The target is 8-oxo-dGTP diphosphatase from Halodesulfovibrio.

Target sequence: MKKAITVVAGIVWDGERYLAARRPANAPFGGFWEFPGGKIEPGETPEAALVREFQEELDITPTEWKYWQTLTHEYEELIVTLLFFHITAFEGTLIPQEGHTVQWVMPHEACELDFLKADIPIVQALTTLA

Starting binder sequence: QKTRRARRYEENKKKFAEIIAKLSPEQQERFQKRVDALEGVDLPAVDFMELLVDYAEEELEANQ

Computed backbone of the complex, before any changes:
Amino acid sequence: MKKAITVVAGIVWDGERYLAARRPANAPFGGFWEFPGGKIEPGETPEAALVREFQEELDITPTEWKYWQTLTHEYEELIVTLLFFHITAFEGTLIPQEGHTVQWVMPHEACELDFLKADIPIVQALTTLA
Amino acid sequence: QKTRRARRYEENKKKFAEIIAKLSPEQQERFQKRVDALEGVDLPAVDFMELLVDYAEEELEANQ
């Protein structure tokens, strides 16, 4: 059986713009853009993971969210399942904790950013919601 | 004190460096091919580094 990892990811909205995060240059896939999130830990619900990861990565606590869709990517030795949530409210001051550059983007502007390959379908899908 | 996530990342980077230094050129080549197959994977850096440690350990152990 291939190793399987389940990840939660959040699309944080401020009006018609959403948050894109760029990895620091010295990280794996440095300089590429992504949606913040992380791996669901054993015994954790997807929603609990979402809250925990945003607290750790951005110092904010999501307070309103809605499950949107699931994307599954199969690699030769790994299956990655991404659970995407819309986040429409949060508490705290958004401060990247891991060296990311963050930017609020219109969905069409995001098409010009170098997102991780696995996220491109999501970036494209978000252009049809606007 | 750093977050749990940041501490995991730093610990795994250190562990990865130690393991990679032990790999033979052949083991390194196999390791790199496995990593290359993950082009563009949507894993946060902390989770990806953990995967790199796992792959490197498997290559080291396979030829002991």

All complexes described here are models, and the binding outcomes drawn from them are predictions, not measurements.

## Mutant 1: P44S+A45M

In the starting binder, loop residue Pro44 rests on the target's Gly38, and Ala45, which opens helix 3, rests on the target's Pro28. P44S+A45M likely favors complex formation in the model, and the mutant becomes the parent.

Ser44 makes only glancing contacts, while Met45 packs against the target's Arg23, Pro24, Ala27 and His100. The long, flexible side chain plausibly fills space that alanine cannot reach, though neither replacement is tested alone.

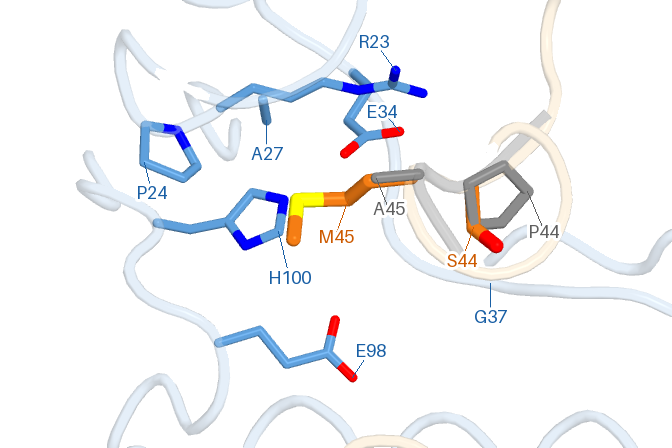
P44S+A45M near target Arg23, Pro24, Ala27 and His100, with old side chains in gray, new ones in orange and target residues in blue. The close-ups each come from a single predicted structure, whose polar contacts are dashed; some don't hold up in repeat predictions, and the text doesn't count them.

## Mutant 2: R5K

Arg5, in binder helix 1, forms salt bridges with the target's Glu53, Glu57 and Glu98, packs against Glu56 and hydrogen-bonds to the Gly37 backbone. The R5K variant's predicted affinity is about the same as the parent's, so the parent stays.

Lys5 loses the hydrogen bond but keeps all three salt bridges. Positive charge seems to matter more to this acidic patch than arginine's particular shape.

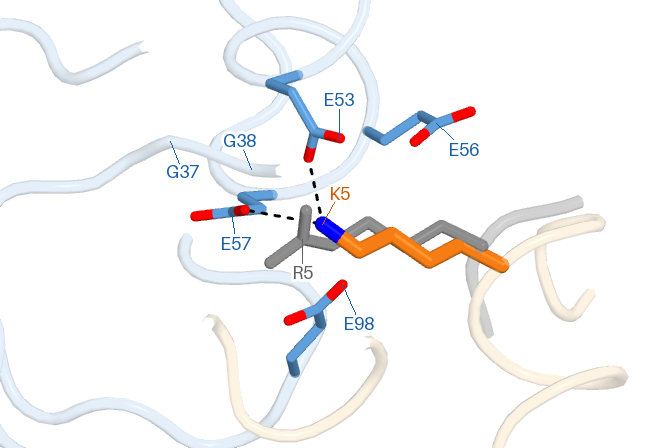
R5K beside target Gly37, Glu53, Glu56, Glu57 and Glu98.

## Mutant 3: R5N+M45N

Asparagine replaces both the binder's Arg5, which pairs with three target glutamates, and its Met45, which lies against the target's Arg23, Pro24, Ala27 and His100. Taken together, the replacements appear to disfavor binding in the model and are dropped.

Asn5 hydrogen-bonds to the target's Glu53 and Glu56 but cannot form salt bridges, and the short, polar Asn45 only skims methionine's site. Either loss could explain the result.

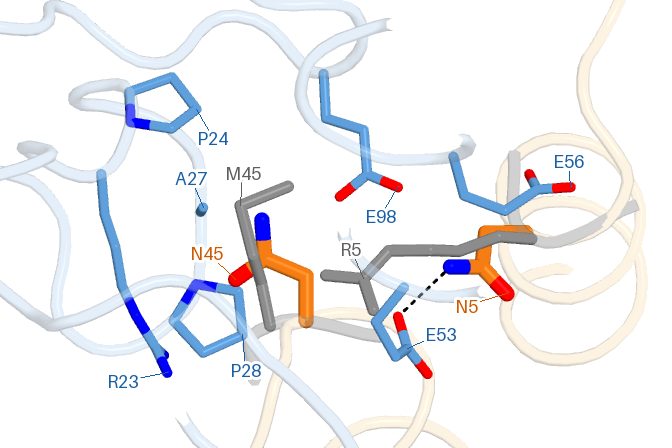
R5N+M45N with target Arg23, Pro24, Ala27, Glu53, Glu56 and Glu98.

## Mutant 4: R5K+V41E

Lysine again replaces the binder's salt-bridging Arg5, and glutamate replaces Val41, a loop residue packed against the target's Tyr75. The predicted interface is worse than that of the parent, which is kept.

Lys5 retains two salt bridges. Glu41 leaves Tyr75 for the target's Phe29, Leu116 and Lys117. The binder gains hydrogen bonds to target His73, Tyr75 and Lys117, but loses those linking its Gly40 to the Ala118 backbone, along with a salt bridge from its Arg4. Since R5K alone is neutral, V41E is the likelier cause, perhaps by shifting the loop.

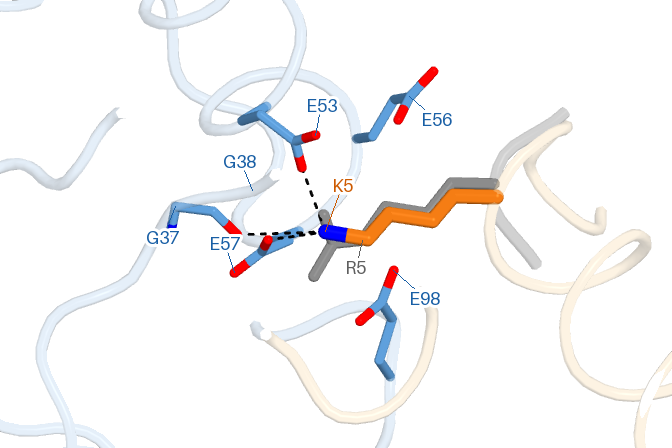
The R5K replacement of this mutant, with target Gly37, Glu53, Glu56, Glu57 and Glu98.

## Mutant 5: L38K+E39G

Leu38, in binder helix 2, packs against the target's Tyr75 and Leu78, and the adjacent loop residue Glu39 forms a salt bridge with the target's Lys117. L38K+E39G is predicted to strongly disfavor complex formation and is not carried forward.

Lys38 keeps leucine's partners and adds a salt bridge to the target's Glu77, while Gly39 gives up the one to Lys117. That exchange hardly explains so large a drop. A charge on a hydrophobic patch or a looser loop may contribute.

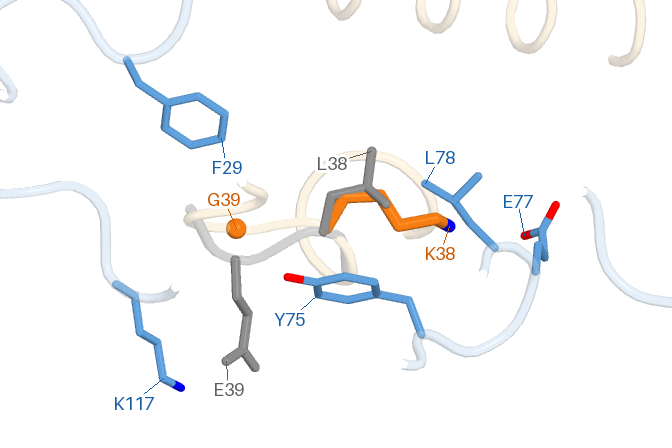
L38K+E39G with target Phe29, Tyr75, Glu77, Leu78 and Lys117.

## Mutant 6: R5M+L43I

The binder's Arg5 sits among the target's glutamates. Its Leu43, in the loop, packs against target strand residues Ile5 and Val80 and hydrogen-bonds to Arg23 through its backbone. The variant's modeled affinity is far lower than the parent's, and it is discarded.

Met5 keeps only its packing on the target's Glu56. Ile43 preserves the hydrogen bond and the Val80 contact, trading Ile5 for Val7. The lost salt bridges are the more obvious suspect, but isoleucine's branched shape may also carry a cost.

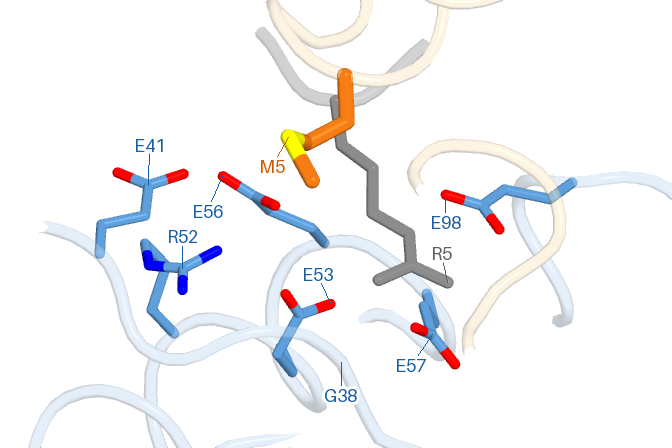
The R5M replacement of this mutant, with target Glu53, Glu56, Glu57 and Glu98.

## Mutant 7: D42G

Asp42, in the binder's loop, packs against the target's Leu82 and Asp119, with its negative charge close to both Glu34 and Asp119. Taken on its own, D42G appears to favor binding in the model, and this mutant is the new parent.

Gly42 only brushes nearby target residues, including Leu82, Leu116 and Ala118. The gain probably comes from removing a carboxylate from surroundings that are partly hydrophobic and partly acidic.

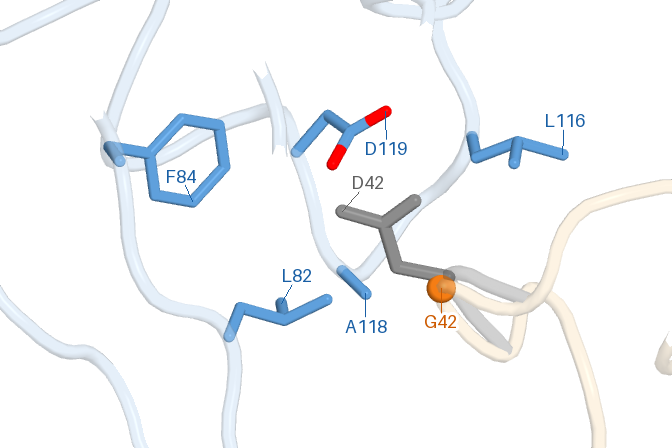
D42G with target Leu82, Leu116, Ala118 and Asp119.

## Mutant 8: L51V

Leu51, in binder helix 3, makes only faint contact with the target's Lys3 and Leu78. The computed interface for L51V is about as good as the parent's, so leucine stays.

Val51 just reaches the target's Ile5, and the binder's Arg4 loses a salt bridge to target Glu56 at no evident cost. Position 51 seems to contribute little with either side chain.

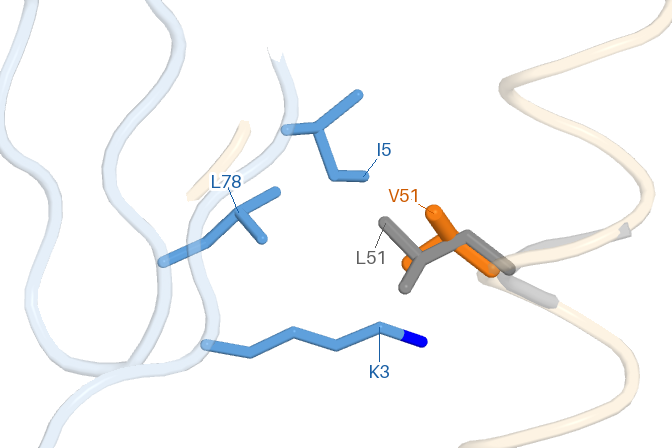
L51V near target Lys3, Ile5 and Leu78.

## Mutant 9: E39D

In the current parent, the binder's Glu39 merely grazes the target's Phe29, Tyr75 and Lys117. E39D likely leaves complex formation unaffected in the model and is not adopted.

Asp39 packs against Lys117 and forms a salt bridge with it. The bridge may add little because pairing the charges barely repays the cost of drawing them away from water.

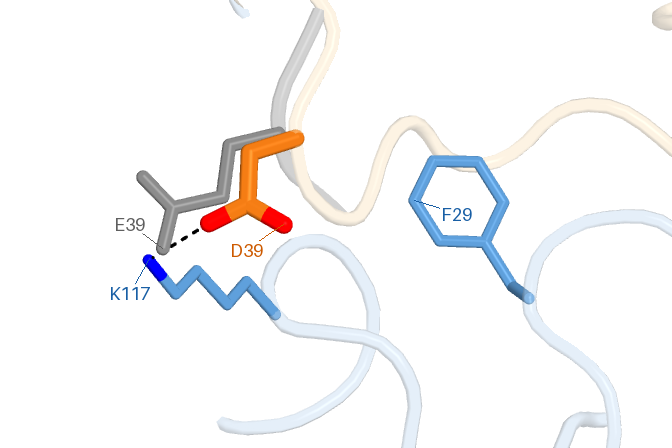
E39D beside target Phe29 and Lys117.

## Mutant 10: A37S+E39D

Ala37, in binder helix 2, lightly touches the target's Tyr75 and Glu76, and the binder's Glu39 lies loosely by target Lys117. The variant's predicted affinity seemingly matches that of the parent, which stands.

Asp39 again forms its salt bridge, and Ser37 is as marginal as alanine. Its hydroxyl apparently finds no partner on the target.

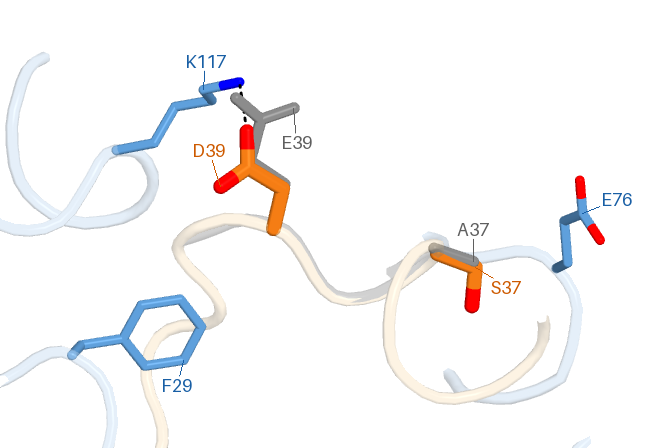
A37S+E39D with target Phe29, Glu76 and Lys117.

## Mutant 11: A6R

Ala6, in binder helix 1, has no consistent contact with the target. By itself, A6R appears binding-neutral in the prediction, and the parent is unchanged.

Arg6 reaches the backbone of the target's Gln97 with a hydrogen bond. One such bond may be too little to offset pinning down a long, flexible side chain.

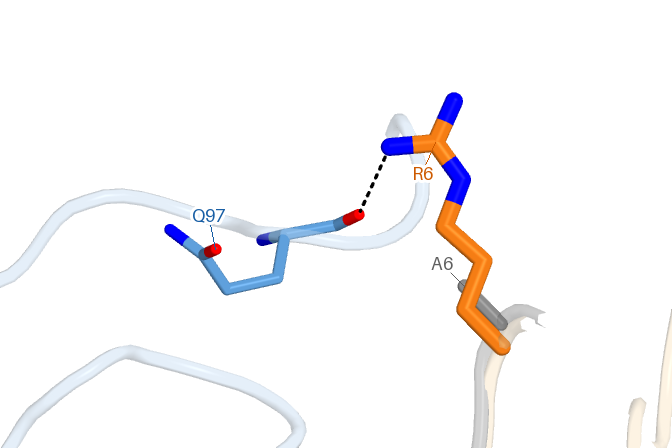
A6R beside target Gln97.

## Mutant 12: G40Y+L43W

In the binder's loop, Gly40 hydrogen-bonds to the target's Ala118, backbone to backbone, and Leu43 packs against the target's Ile5 and Val80. The modeled interface for G40Y+L43W is far worse than the parent's, and both replacements are dropped.

Tyr40 lies against the target's Lys117, and the Ala118 bond is gone. Trp43 keeps leucine's contacts and adds target Leu78, but the binder's Asp47 now sits near the like-charged target Glu53. Two large rings probably disturb the loop's fit, though their separate effects are unknown.

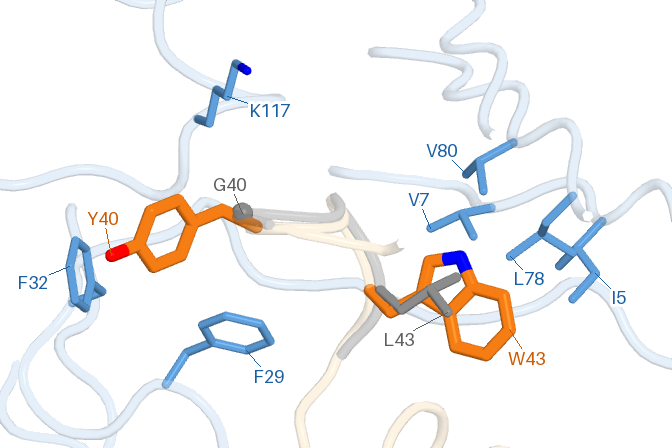
G40Y+L43W with target Ile5, Leu78, Val80 and Lys117.

## Mutant 13: K33R

Lys33, in binder helix 2, makes no lasting contact with the target. K33R is expected to leave complex formation unaffected, and lysine is retained.

Arg33 also stays clear of the target, so exchanging one positive side chain for another presumably changes little.

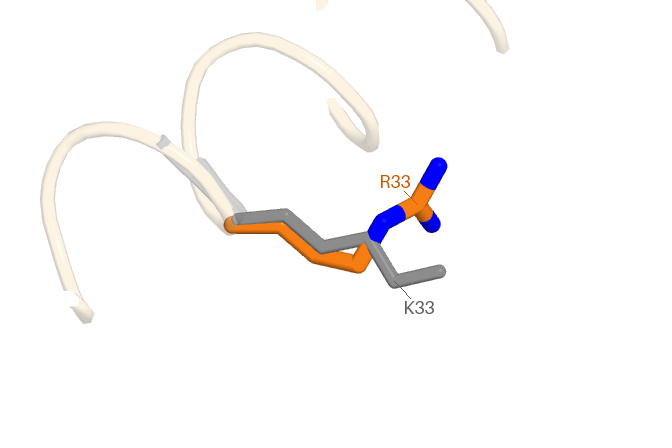
K33R, with no target residue close enough to be drawn.

## Mutant 14: F48Y

Phe48, in binder helix 3, packs against the target's Pro28 and Phe29. The F48Y variant's computed affinity is about equal to the parent's, and it is not taken forward.

Tyr48 keeps both contacts, suggesting that the shared ring does the work. Elsewhere, the binder's Leu38 loses contact with target Leu78 and its Asp47 nears target Glu53, without a clear penalty.

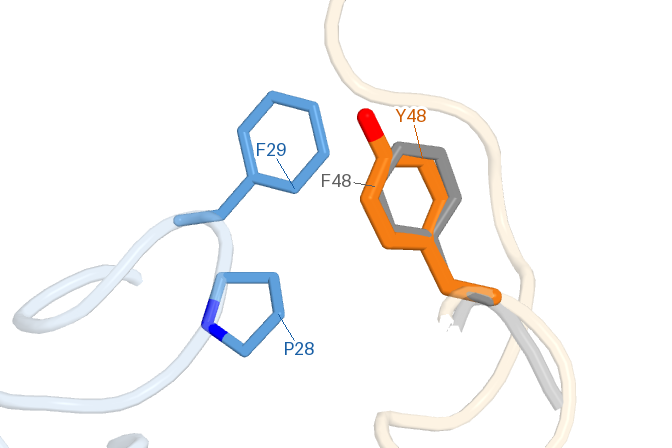
F48Y against target Pro28 and Phe29.

## Mutant 15: G42L+D54W

The binder's Gly42 sits lightly by the target's Leu82 and Ala118, and Asp54, in binder helix 3, forms a salt bridge with the target's Lys3. Together, the replacements are predicted to disfavor binding strongly, so the parent is kept.

Leu42 packs against the target's His73, Leu82, Ala118 and Asp119, but the binder's Gly40 loses its backbone bond to Ala118. Trp54 rests on Lys3 without pairing with its charge. Crowding of the loop, the lost salt bridge or both could be responsible.

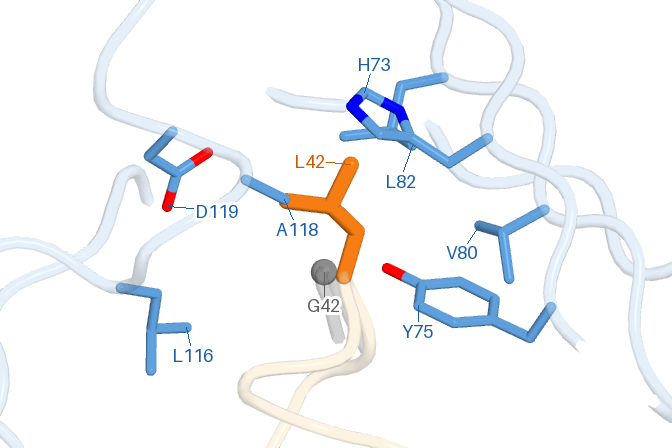
The G42L replacement of this mutant, with target His73, Leu82, Ala118 and Asp119.

## Mutant 16: K33R+A37S

In binder helix 2, Lys33 has no regular target partner, and Ala37 just reaches the target's Tyr75 and Glu76. The predicted interface is on a par with that of the parent, which remains in place.

Neither Arg33 nor Ser37 adds a contact, consistent with both lying at or beyond the edge of the interface.

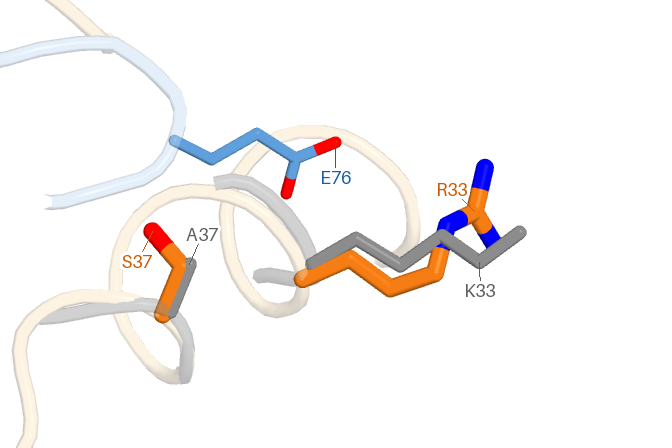
K33R+A37S near target Glu76.

## Final design and target preferences

The best design is mutant 7, which carries D42G+P44S+A45M. It is predicted to bind far better than the starting design, with a confidently modeled interface.

Final binder sequence: QKTRRARRYEENKKKFAEIIAKLSPEQQERFQKRVDALEGVGLSMVDFMELLVDYAEEELEANQ

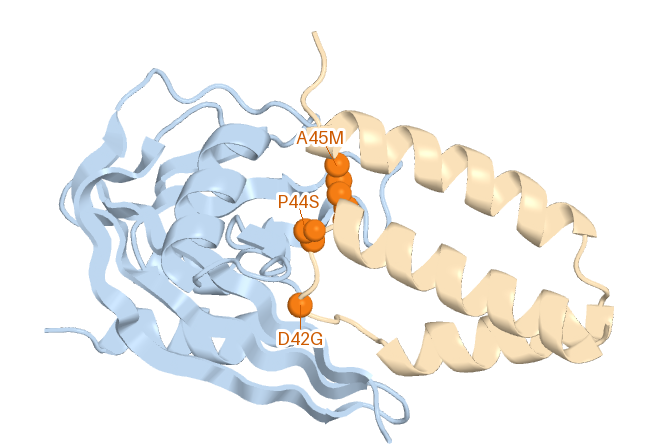
The whole final complex, with the target in pale blue, the binder in pale orange and the side chains that differ from the start as orange spheres.

The predictions favor a positive side chain, arginine or lysine, at binder position 5, facing the target's Glu53, Glu57 and Glu98. They also favor a compact, uncharged binder loop: Gly40 bonded to the target's Ala118 backbone, Val41 on Tyr75, glycine at 42 and Leu43 on Ile5 and Val80.

On either side of that loop, the best model has hydrophobic binder residues: Leu38 on the target's Tyr75 and Leu78, Met45 across Arg23, Pro24, Ala27 and His100, and an aromatic ring at 48 on Pro28 and Phe29. Salt bridges add to these, including those from binder Glu50 and Asp54 to target Lys39 and Lys3.

The predictions argue against acidic residues at binder positions 41 and 42. Losing the charge at 5 and adding bulk at 40, 42 or 43 also look unfavorable, although that evidence comes only from double mutants. The replacements tried at 6, 33, 37 and 51, and aspartate at 39, are tolerated but bring no predicted gain, even when they add a polar contact.